Q: What surface of the target does this binder cover? The target is a Phlebovirus glycoprotein G2 fusion domain-containing protein from Caenorhabditis remanei, and the binder is a nanobody.

Target: MNWFIIISLFFIWNFQECHCCVKWRRSADYCECSDVTDIILPSFDTDRNDILISEKVGCVRNITCQDSYLTYGTTTFSTSEIVRPADSHKDSKAYLNSANLQTGVLTGSVDVYSLFGVTCENKKWYATKYPFGIHYYTNDSKQKFLYEGLDGKRSEIESIVW

Starting nanobody: QVQLVESGGGLVQAGGSLRLSCAASESLSDKFSVGWFRQAPGPEREFVATIGFPAGFTYYRNSVKGRFTISRDNAKNTVYLQMNNMKPEDTAVYYCAALGPSPDTGRLVPDYWGQGTQVTVSS

Backbone model:
Amino acid sequence: MNWFIIISLFFIWNFQECHCCVKWRRSADYCECSDVTDIILPSFDTDRNDILISEKVGCVRNITCQDSYLTYGTTTFSTSEIVRPADSHKDSKAYLNSANLQTGVLTGSVDVYSLFGVTCENKKWYATKYPFGIHYYTNDSKQKFLYEGLDGKRSEIESIVW
Amino acid sequence: QVQLVESGGGLVQAGGSLRLSCAASESLSDKFSVGWFRQAPGPEREFVATIGFPAGFTYYRNSVKGRFTISRDNAKNTVYLQMNNMKPEDTAVYYCAALGPSPDTGRLVPDYWGQGTQVTVSS
Repeated sequence: MNWFIIISLFFIWNFQECHCCVKWRRSADYCECSDVTDIILPSFDTDRNDILISEKVGCVRNITCQDSYLTYGTTTFSTSEIVRPADSHKDSKAYLNSANLQTGVLTGSVDVYSLFGVTCENKKWYATKYPFGIHYYTNDSKQKFLYEGLDGKRSEIESIVW
Repeated sequence: QVQLVESGGGLVQAGGSLRLSCAASESLSDKFSVGWFRQAPGPEREFVATIGFPAGFTYYRNSVKGRFTISRDNAKNTVYLQMNNMKPEDTAVYYCAALGPSPDTGRLVPDYWGQGTQVTVSS
């Protein structure tokens, strides 16, 4: 058996191991999306310290903070399956509510990752659930709400504000 | 453009109470959330409390929870800050602000400010 053949097979096997280590990175731990903290923005309350962020398997996260008017997600209508309302200002974002802003009922803490049905798809974070609807701003600067027909529509998450 | 006027500032002894008022030139109930901010000697205004609409959600910085109460009277277009059990560290100029979305980030930020009212807590 030729010694060069043995060395060549050994180098091919070692290259496959190095390549396999890269390819065998546990797919359950891999997430193709950016660090979720890149889309998390603090509100104007610089004394706030109640946010908890943890990583689970794959792209699954926990983002737990207080439900409030100051806790919300944002998307741009052009990167969302939600149709811009006819009375919306052309520059208004869609604001994903973490609580019912009309009834004022707060539950204390909420995992906003679960609440918004966050998924990672094509290296982008999407919201898919809207249990408290959205709000937006009209051409005359009034806040309006939309609750119906939203669940299952994908919205590219621009930010989660806490 | 909404105009905001603060009143009710003054001198109080530690443990005392003051009530601040923020009168608005137009209805707040369907356009603006309102916040109170304060500035002690130093470069930045710090958040104190906010009241939203329509439900009137309240939110407080941790250091004032249980001592301060924000409220609104829609008939008077006025927001109040009741400050109880005051401490020397509460000494500041207090500002009310109408909150609106930042065009850059979409965060709610102070959009219109009042002129401020001085609050001084003596030890």

A: It covers strands and loops bearing the target's aromatic F44, Y69, Y72, Y95 and Y137, along with acidic D45 and D47 and a polar stretch from S141 to Q143. Numbering is sequential along each chain, with no antibody scheme. All structures and binding changes here are computed predictions rather than observations.

Q: I need a binder at least as good as the start. Does F to Y at position 53 clear that bar?

A: Yes, it is predicted to match it. Either ring at this CDR2 position rests against target Q143, so the hydroxyl seems to add little. The start remains the working design, which changes only when a swap improves on it.

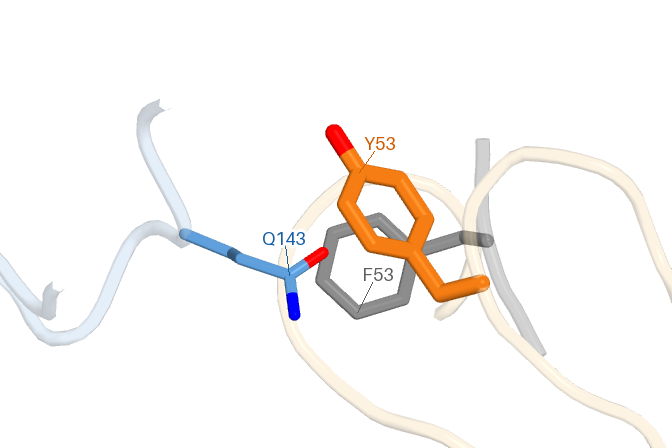
F to Y at position 53, with the old side chain gray, the new one orange and target Q143 blue. The close-ups each come from a single predicted structure, whose polar contacts are dashed; the text counts only contacts that most of the models share.

Q: If we swap D to N at position 30, do we lose affinity?

A: No, predicted affinity is kept. Both residues only graze target K142 and Q143 from CDR1, suggesting that the charge does little here.

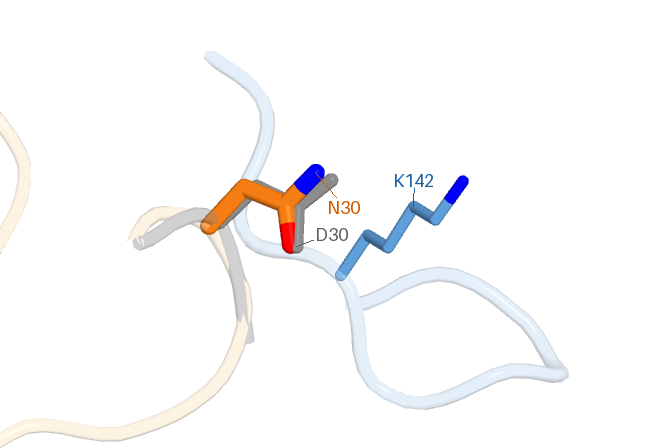
D to N at position 30, beside target K142.

Q: True or false: S to K at position 33 with F to S at position 53 would favor binding.

A: False; the pair is predicted to disfavor it strongly. Binder K33 presses against target Y69, which serine only brushed, while S53 gives up the ring's packing on target Q143. Binder F37 and L108 also lose their hold on target F44 and Y69, respectively. Either swap could be responsible.

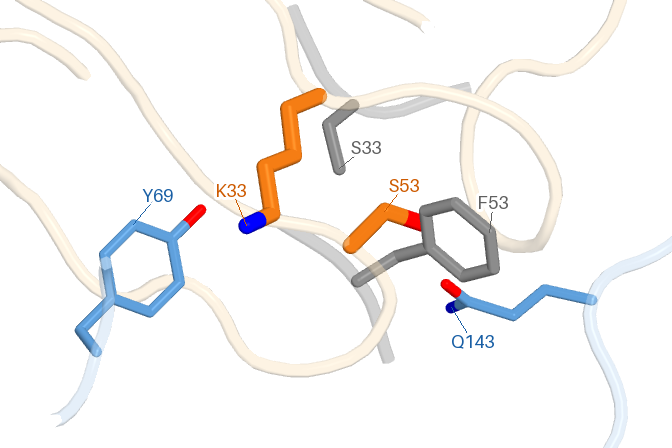
S to K at position 33 and F to S at position 53, with target Y69 and Q143.

Q: Is R to G at position 107 at least as good as the working design?

A: No, it falls far short in the prediction. This CDR3 arginine lies against target L41 and V161 and hydrogen-bonds to the target's P42 backbone. Glycine makes a backbone hydrogen bond to target Y72, which apparently cannot replace a long side chain with a polar tip.

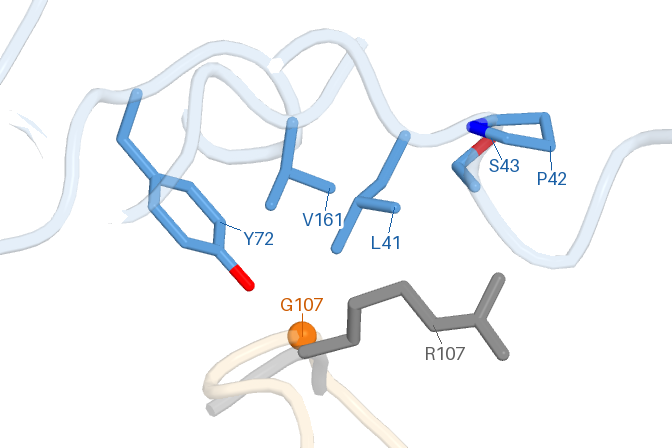
R to G at position 107, with target L41, P42, S43, Y72 and V161.

Q: Do we lose affinity with F to Y at position 53 plus P to E at position 101?

A: Yes, predicted affinity falls. In CDR3, glutamate keeps proline's contact with target Y137 and adds a hydrogen bond to target Y95. Since the swap at 53 is neutral alone, glutamate is the likelier cause, perhaps because a charge among aromatic rings loses access to water.

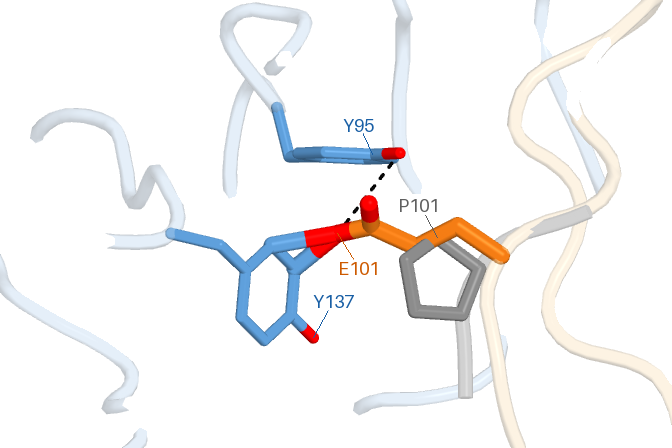
P to E at position 101, with target Y95 and Y137.

Q: True or false: D to R at position 30 would favor binding.

A: False; predicted binding is about the same. Arginine skims more of the target, including Y137 and D140 through Q143, but takes no firm hold.

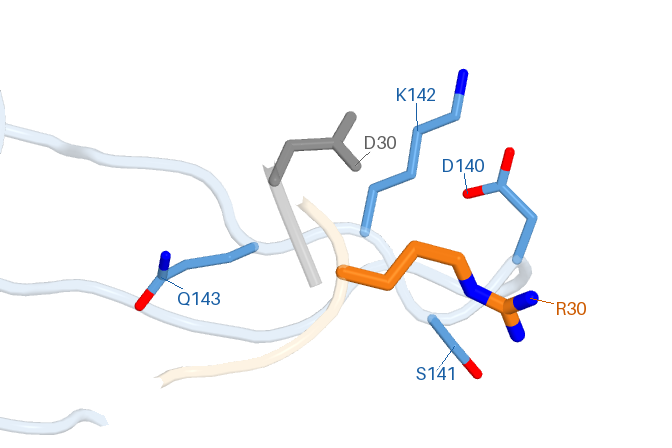
D to R at position 30, with the old binder overlaid on the new pose near target D140 through Q143.

Q: Does G to R at position 100 measure up to the working design?

A: Yes, and it is predicted to surpass it. Glycine has no lasting target contact, whereas arginine reaches from CDR3 to hydrogen-bond with target S141. Neighboring binder P101 also settles against target Y95, so the benefit may involve both reach and loop seating. The working design now carries R100.

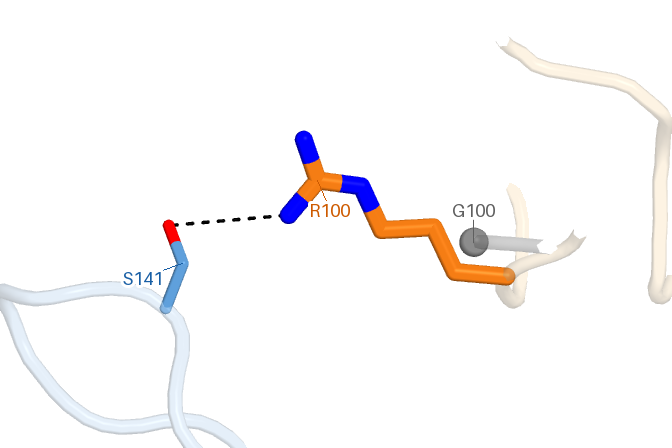
G to R at position 100, with target S141.

Q: If we swap I to D at position 51 and Y to F at position 59, do we lose affinity?

A: Yes, predicted affinity falls sharply. Beforehand, in CDR2, I51 brushes target Y69, and Y59 hydrogen-bonds to target D45. The new design cannot be placed reliably on the target, so its contacts offer no explanation.

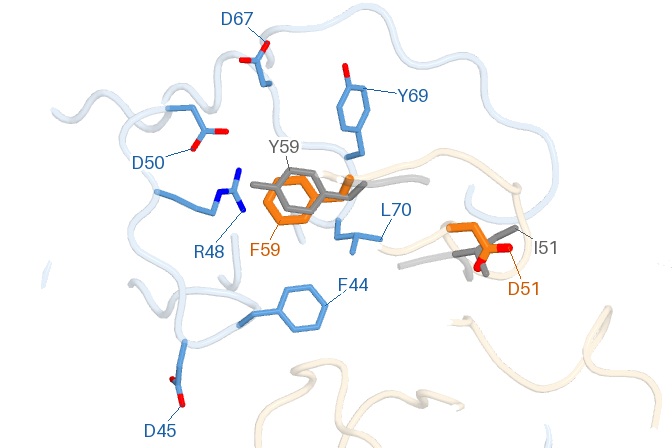
I to D at position 51 and Y to F at position 59, with target residues including D45, Y69 and L70.

Q: True or false: Y to F at position 59 alone would favor binding.

A: False; binding is expected to be unaffected. The ring still leans on target R48 and L70, and the bond to target D45 appears dispensable. That implicates binder D51 in the previous loss, possibly because a charge replacing a hydrophobic residue unsettles CDR2.

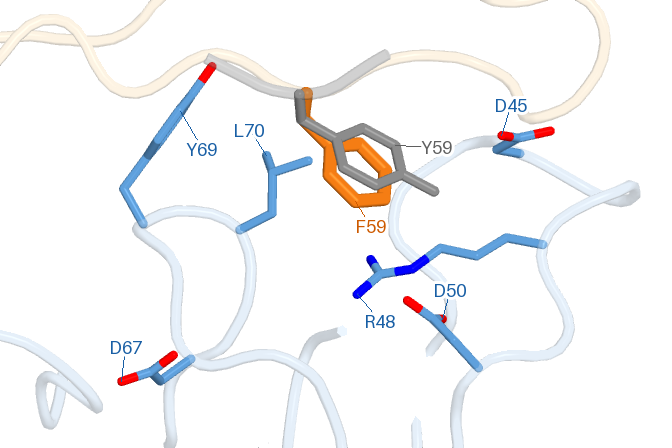
Y to F at position 59, with target residues including D45, R48 and L70.

Q: Does F to L at position 53 with T to L at position 105 clear the working design's bar?

A: No, it is predicted to fall well short. Binder L53 sits against target Q143. In CDR3, threonine lightly touches target L41, T74, K93 and S159, while leucine grazes only K93. Binder R107 also loses a hydrogen bond to the target's S43 backbone. These modest changes neither explain so large a drop nor single out one swap.

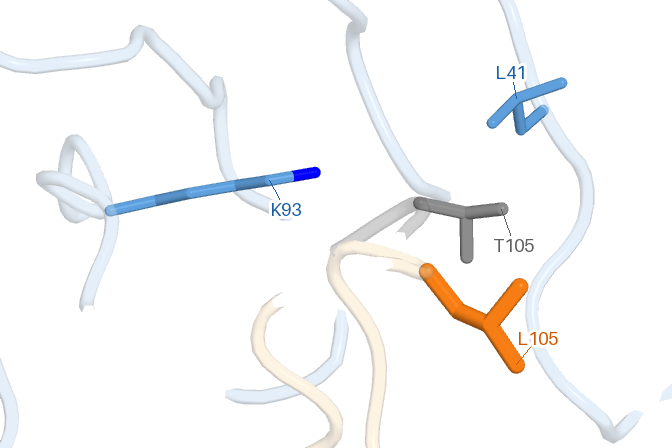
T to L at position 105, with target L41 and K93.

Q: Does L to E at position 108 cost affinity?

A: Yes, modelled affinity drops steeply. This CDR3 position keeps its backbone hydrogen bond to target Y72 but no longer nestles against target F44. A carboxylate probably suits that hydrophobic ring poorly. Some CDR1 contacts with target K142 and Q143 vanish too.

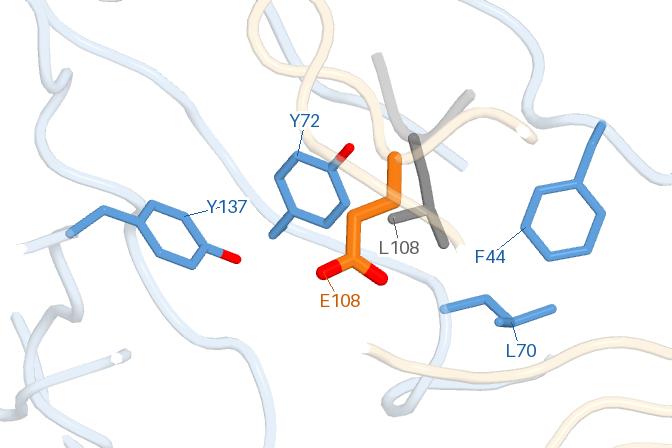
L to E at position 108, with target F44, L70, Y72 and Y137.

Q: True or false: K to F at position 31 with D to L at position 111 would favor binding.

A: True, by prediction. In CDR1, position 31 trades packing against target K142 for a backbone hydrogen bond to target Q143, and binder F32 gains contact with target Y72 and H135. Position 111, in CDR3, has no stable target contact either way. CDR1 may be better seated, though neither swap can take sole credit. Both join the working design.

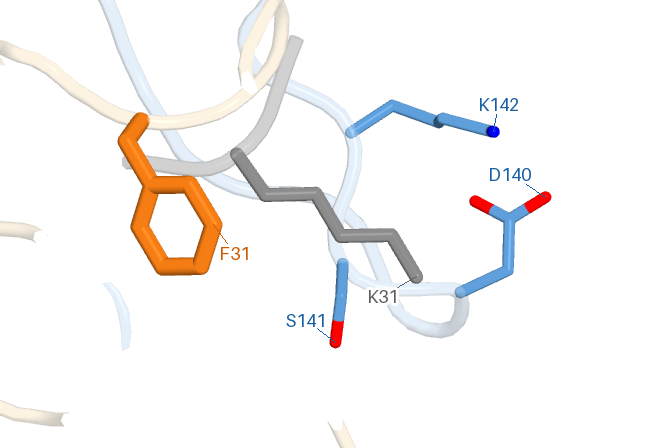
K to F at position 31, with target D140, S141 and K142.

Q: Does F to S at position 31 hold that level?

A: No, predicted binding falls short. Serine hydrogen-bonds to the target's S141 backbone, but binder F32 loses target Y72 and H135. The bulky F31 may therefore help by positioning its neighbor.

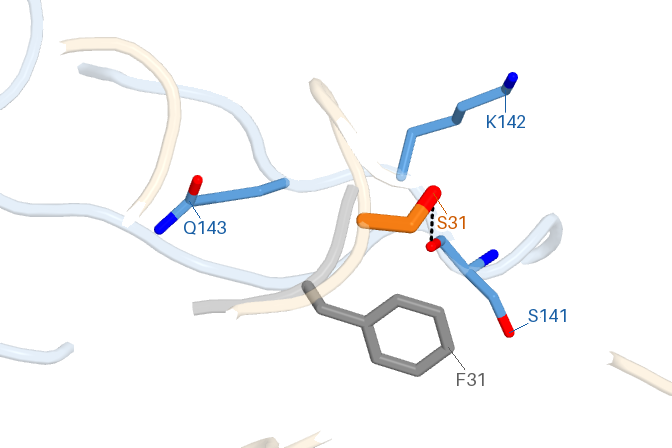
F to S at position 31, with target S141, K142 and Q143.

Q: If we combine D to N at position 30 and S to T at position 102, do we lose affinity?

A: No, computed affinity holds. Binder N30 stays against target K142, without aspartate's salt bridge to it or hydrogen bond to the target's Q143 backbone. New CDR2 contacts may compensate. In CDR3, either residue at 102 only skims target K93 and Y95.

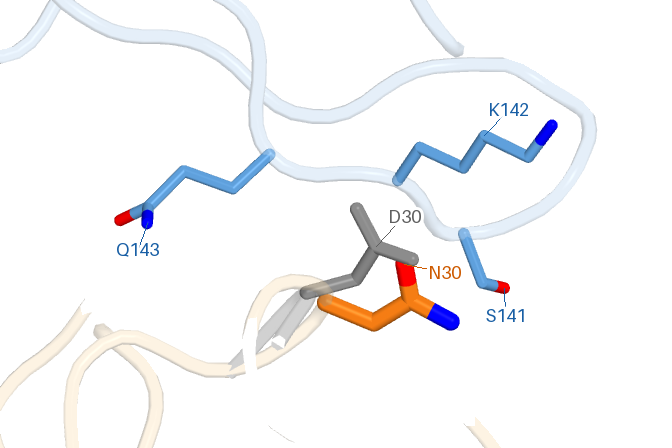
D to N at position 30, with target S141, K142 and Q143.

Q: True or false: S to V at position 29 with P to S at position 101 would favor binding.

A: False; the prediction is essentially unchanged. Position 29 in CDR1 just brushes target Q143 either way. Binder S101 keeps proline's packing against target Y72, Y95 and Y137 and adds hydrogen bonds to them and to target H135. Small, uncharged serine seems to fit where glutamate does not.

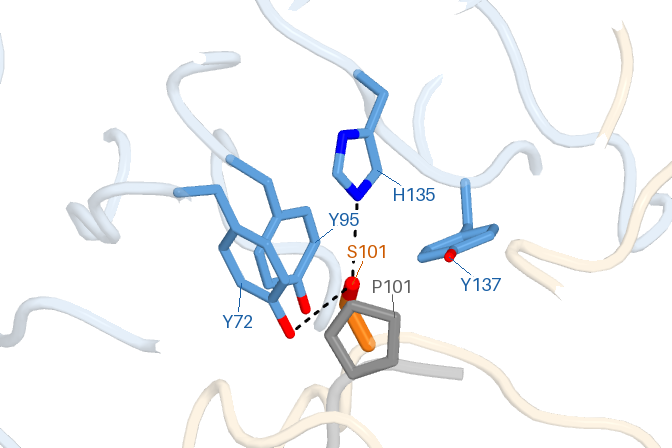
P to S at position 101, with target Y72, Y95, H135 and Y137.

Q: Is S to E at position 102 at least as good as the working design?

A: Yes, it is predicted to match it. Serine grazes target K93 and Y95, and glutamate only the latter, so the charge probably stays in water.

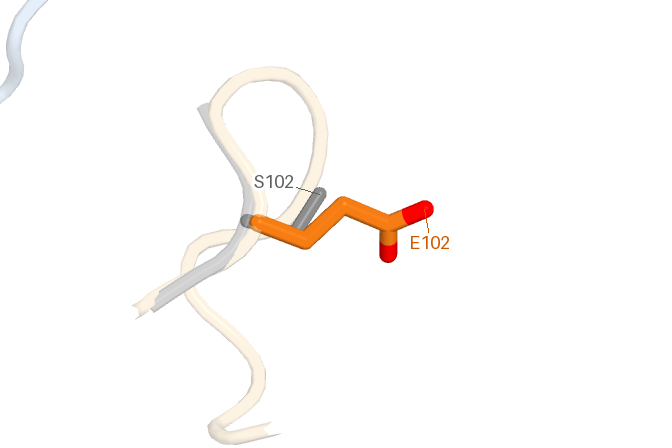
S to E at position 102, with no target residue close enough to draw.

Q: Do we give up affinity with D to Y at position 104?

A: No, affinity is expected to hold. Both residues barely reach target K93 from CDR3, and the ring finds no new partner.

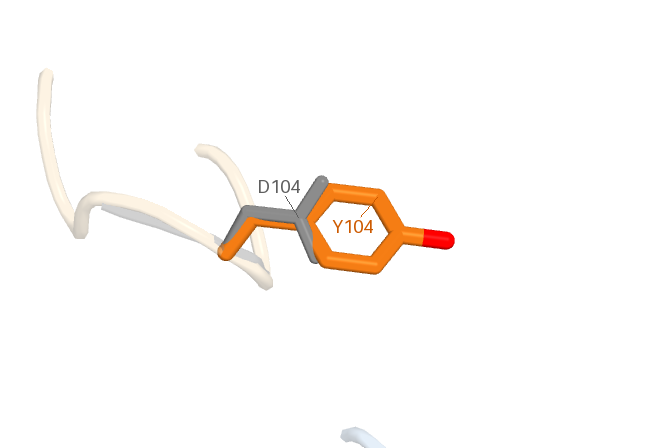
D to Y at position 104, with no target residue near enough to show.

Q: True or false: D to N at position 30, alone on the current working design, would favor binding.

A: False; modelled binding stays level. The salt bridge to target K142 and the bond to the target's Q143 backbone disappear again, while packing on K142 remains. Even an attractive-looking charge pair can add little, perhaps because water competes for it.

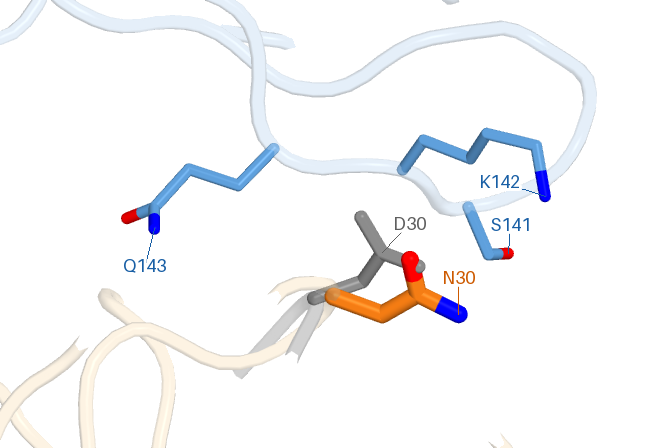
D to N at position 30, beside target S141, K142 and Q143.

Q: Which design is best overall?

A: The one with G to R at position 100, K to F at position 31 and D to L at position 111. It is predicted to bind far better than the start, and its interface is modelled with confidence.

Final nanobody: QVQLVESGGGLVQAGGSLRLSCAASESLSDFFSVGWFRQAPGPEREFVATIGFPAGFTYYRNSVKGRFTISRDNAKNTVYLQMNNMKPEDTAVYYCAALRPSPDTGRLVPLYWGQGTQVTVSS

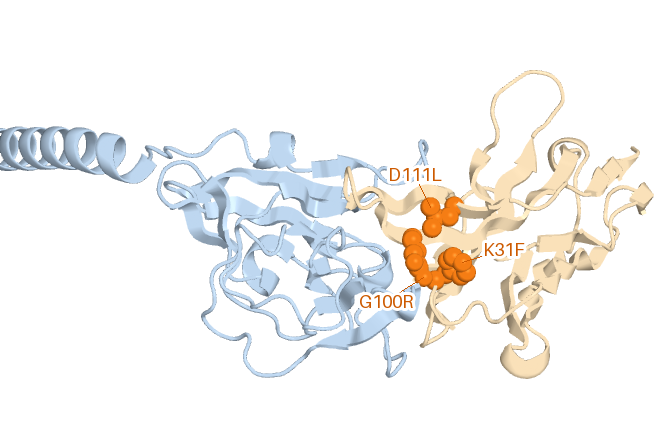
The final complex, with the target pale blue, the binder pale orange and side chains that differ from the start as orange spheres.

Q: What does this target want from a binder?

A: In CDR3, the predictions favor arginine at 100 reaching target S141, arginine at 107 along target L41 and P42, hydrophobic leucine at 108 against target F44, and a small, uncharged residue at 101 among the target's tyrosines. In CDR1 they prefer phenylalanine to serine at 31, with binder F32 against target Y72 and H135. In CDR2, either phenylalanine or tyrosine serves at 53 and 59.

Binder positions 29, 30, 102 and 104 tolerate the swaps tried. The predictions argue against glycine at 107, glutamate at 101 or 108, and probably aspartate at 51. Removing the ring at 53 also looks risky, although its effect is never separated from lysine at 33 or leucine at 105.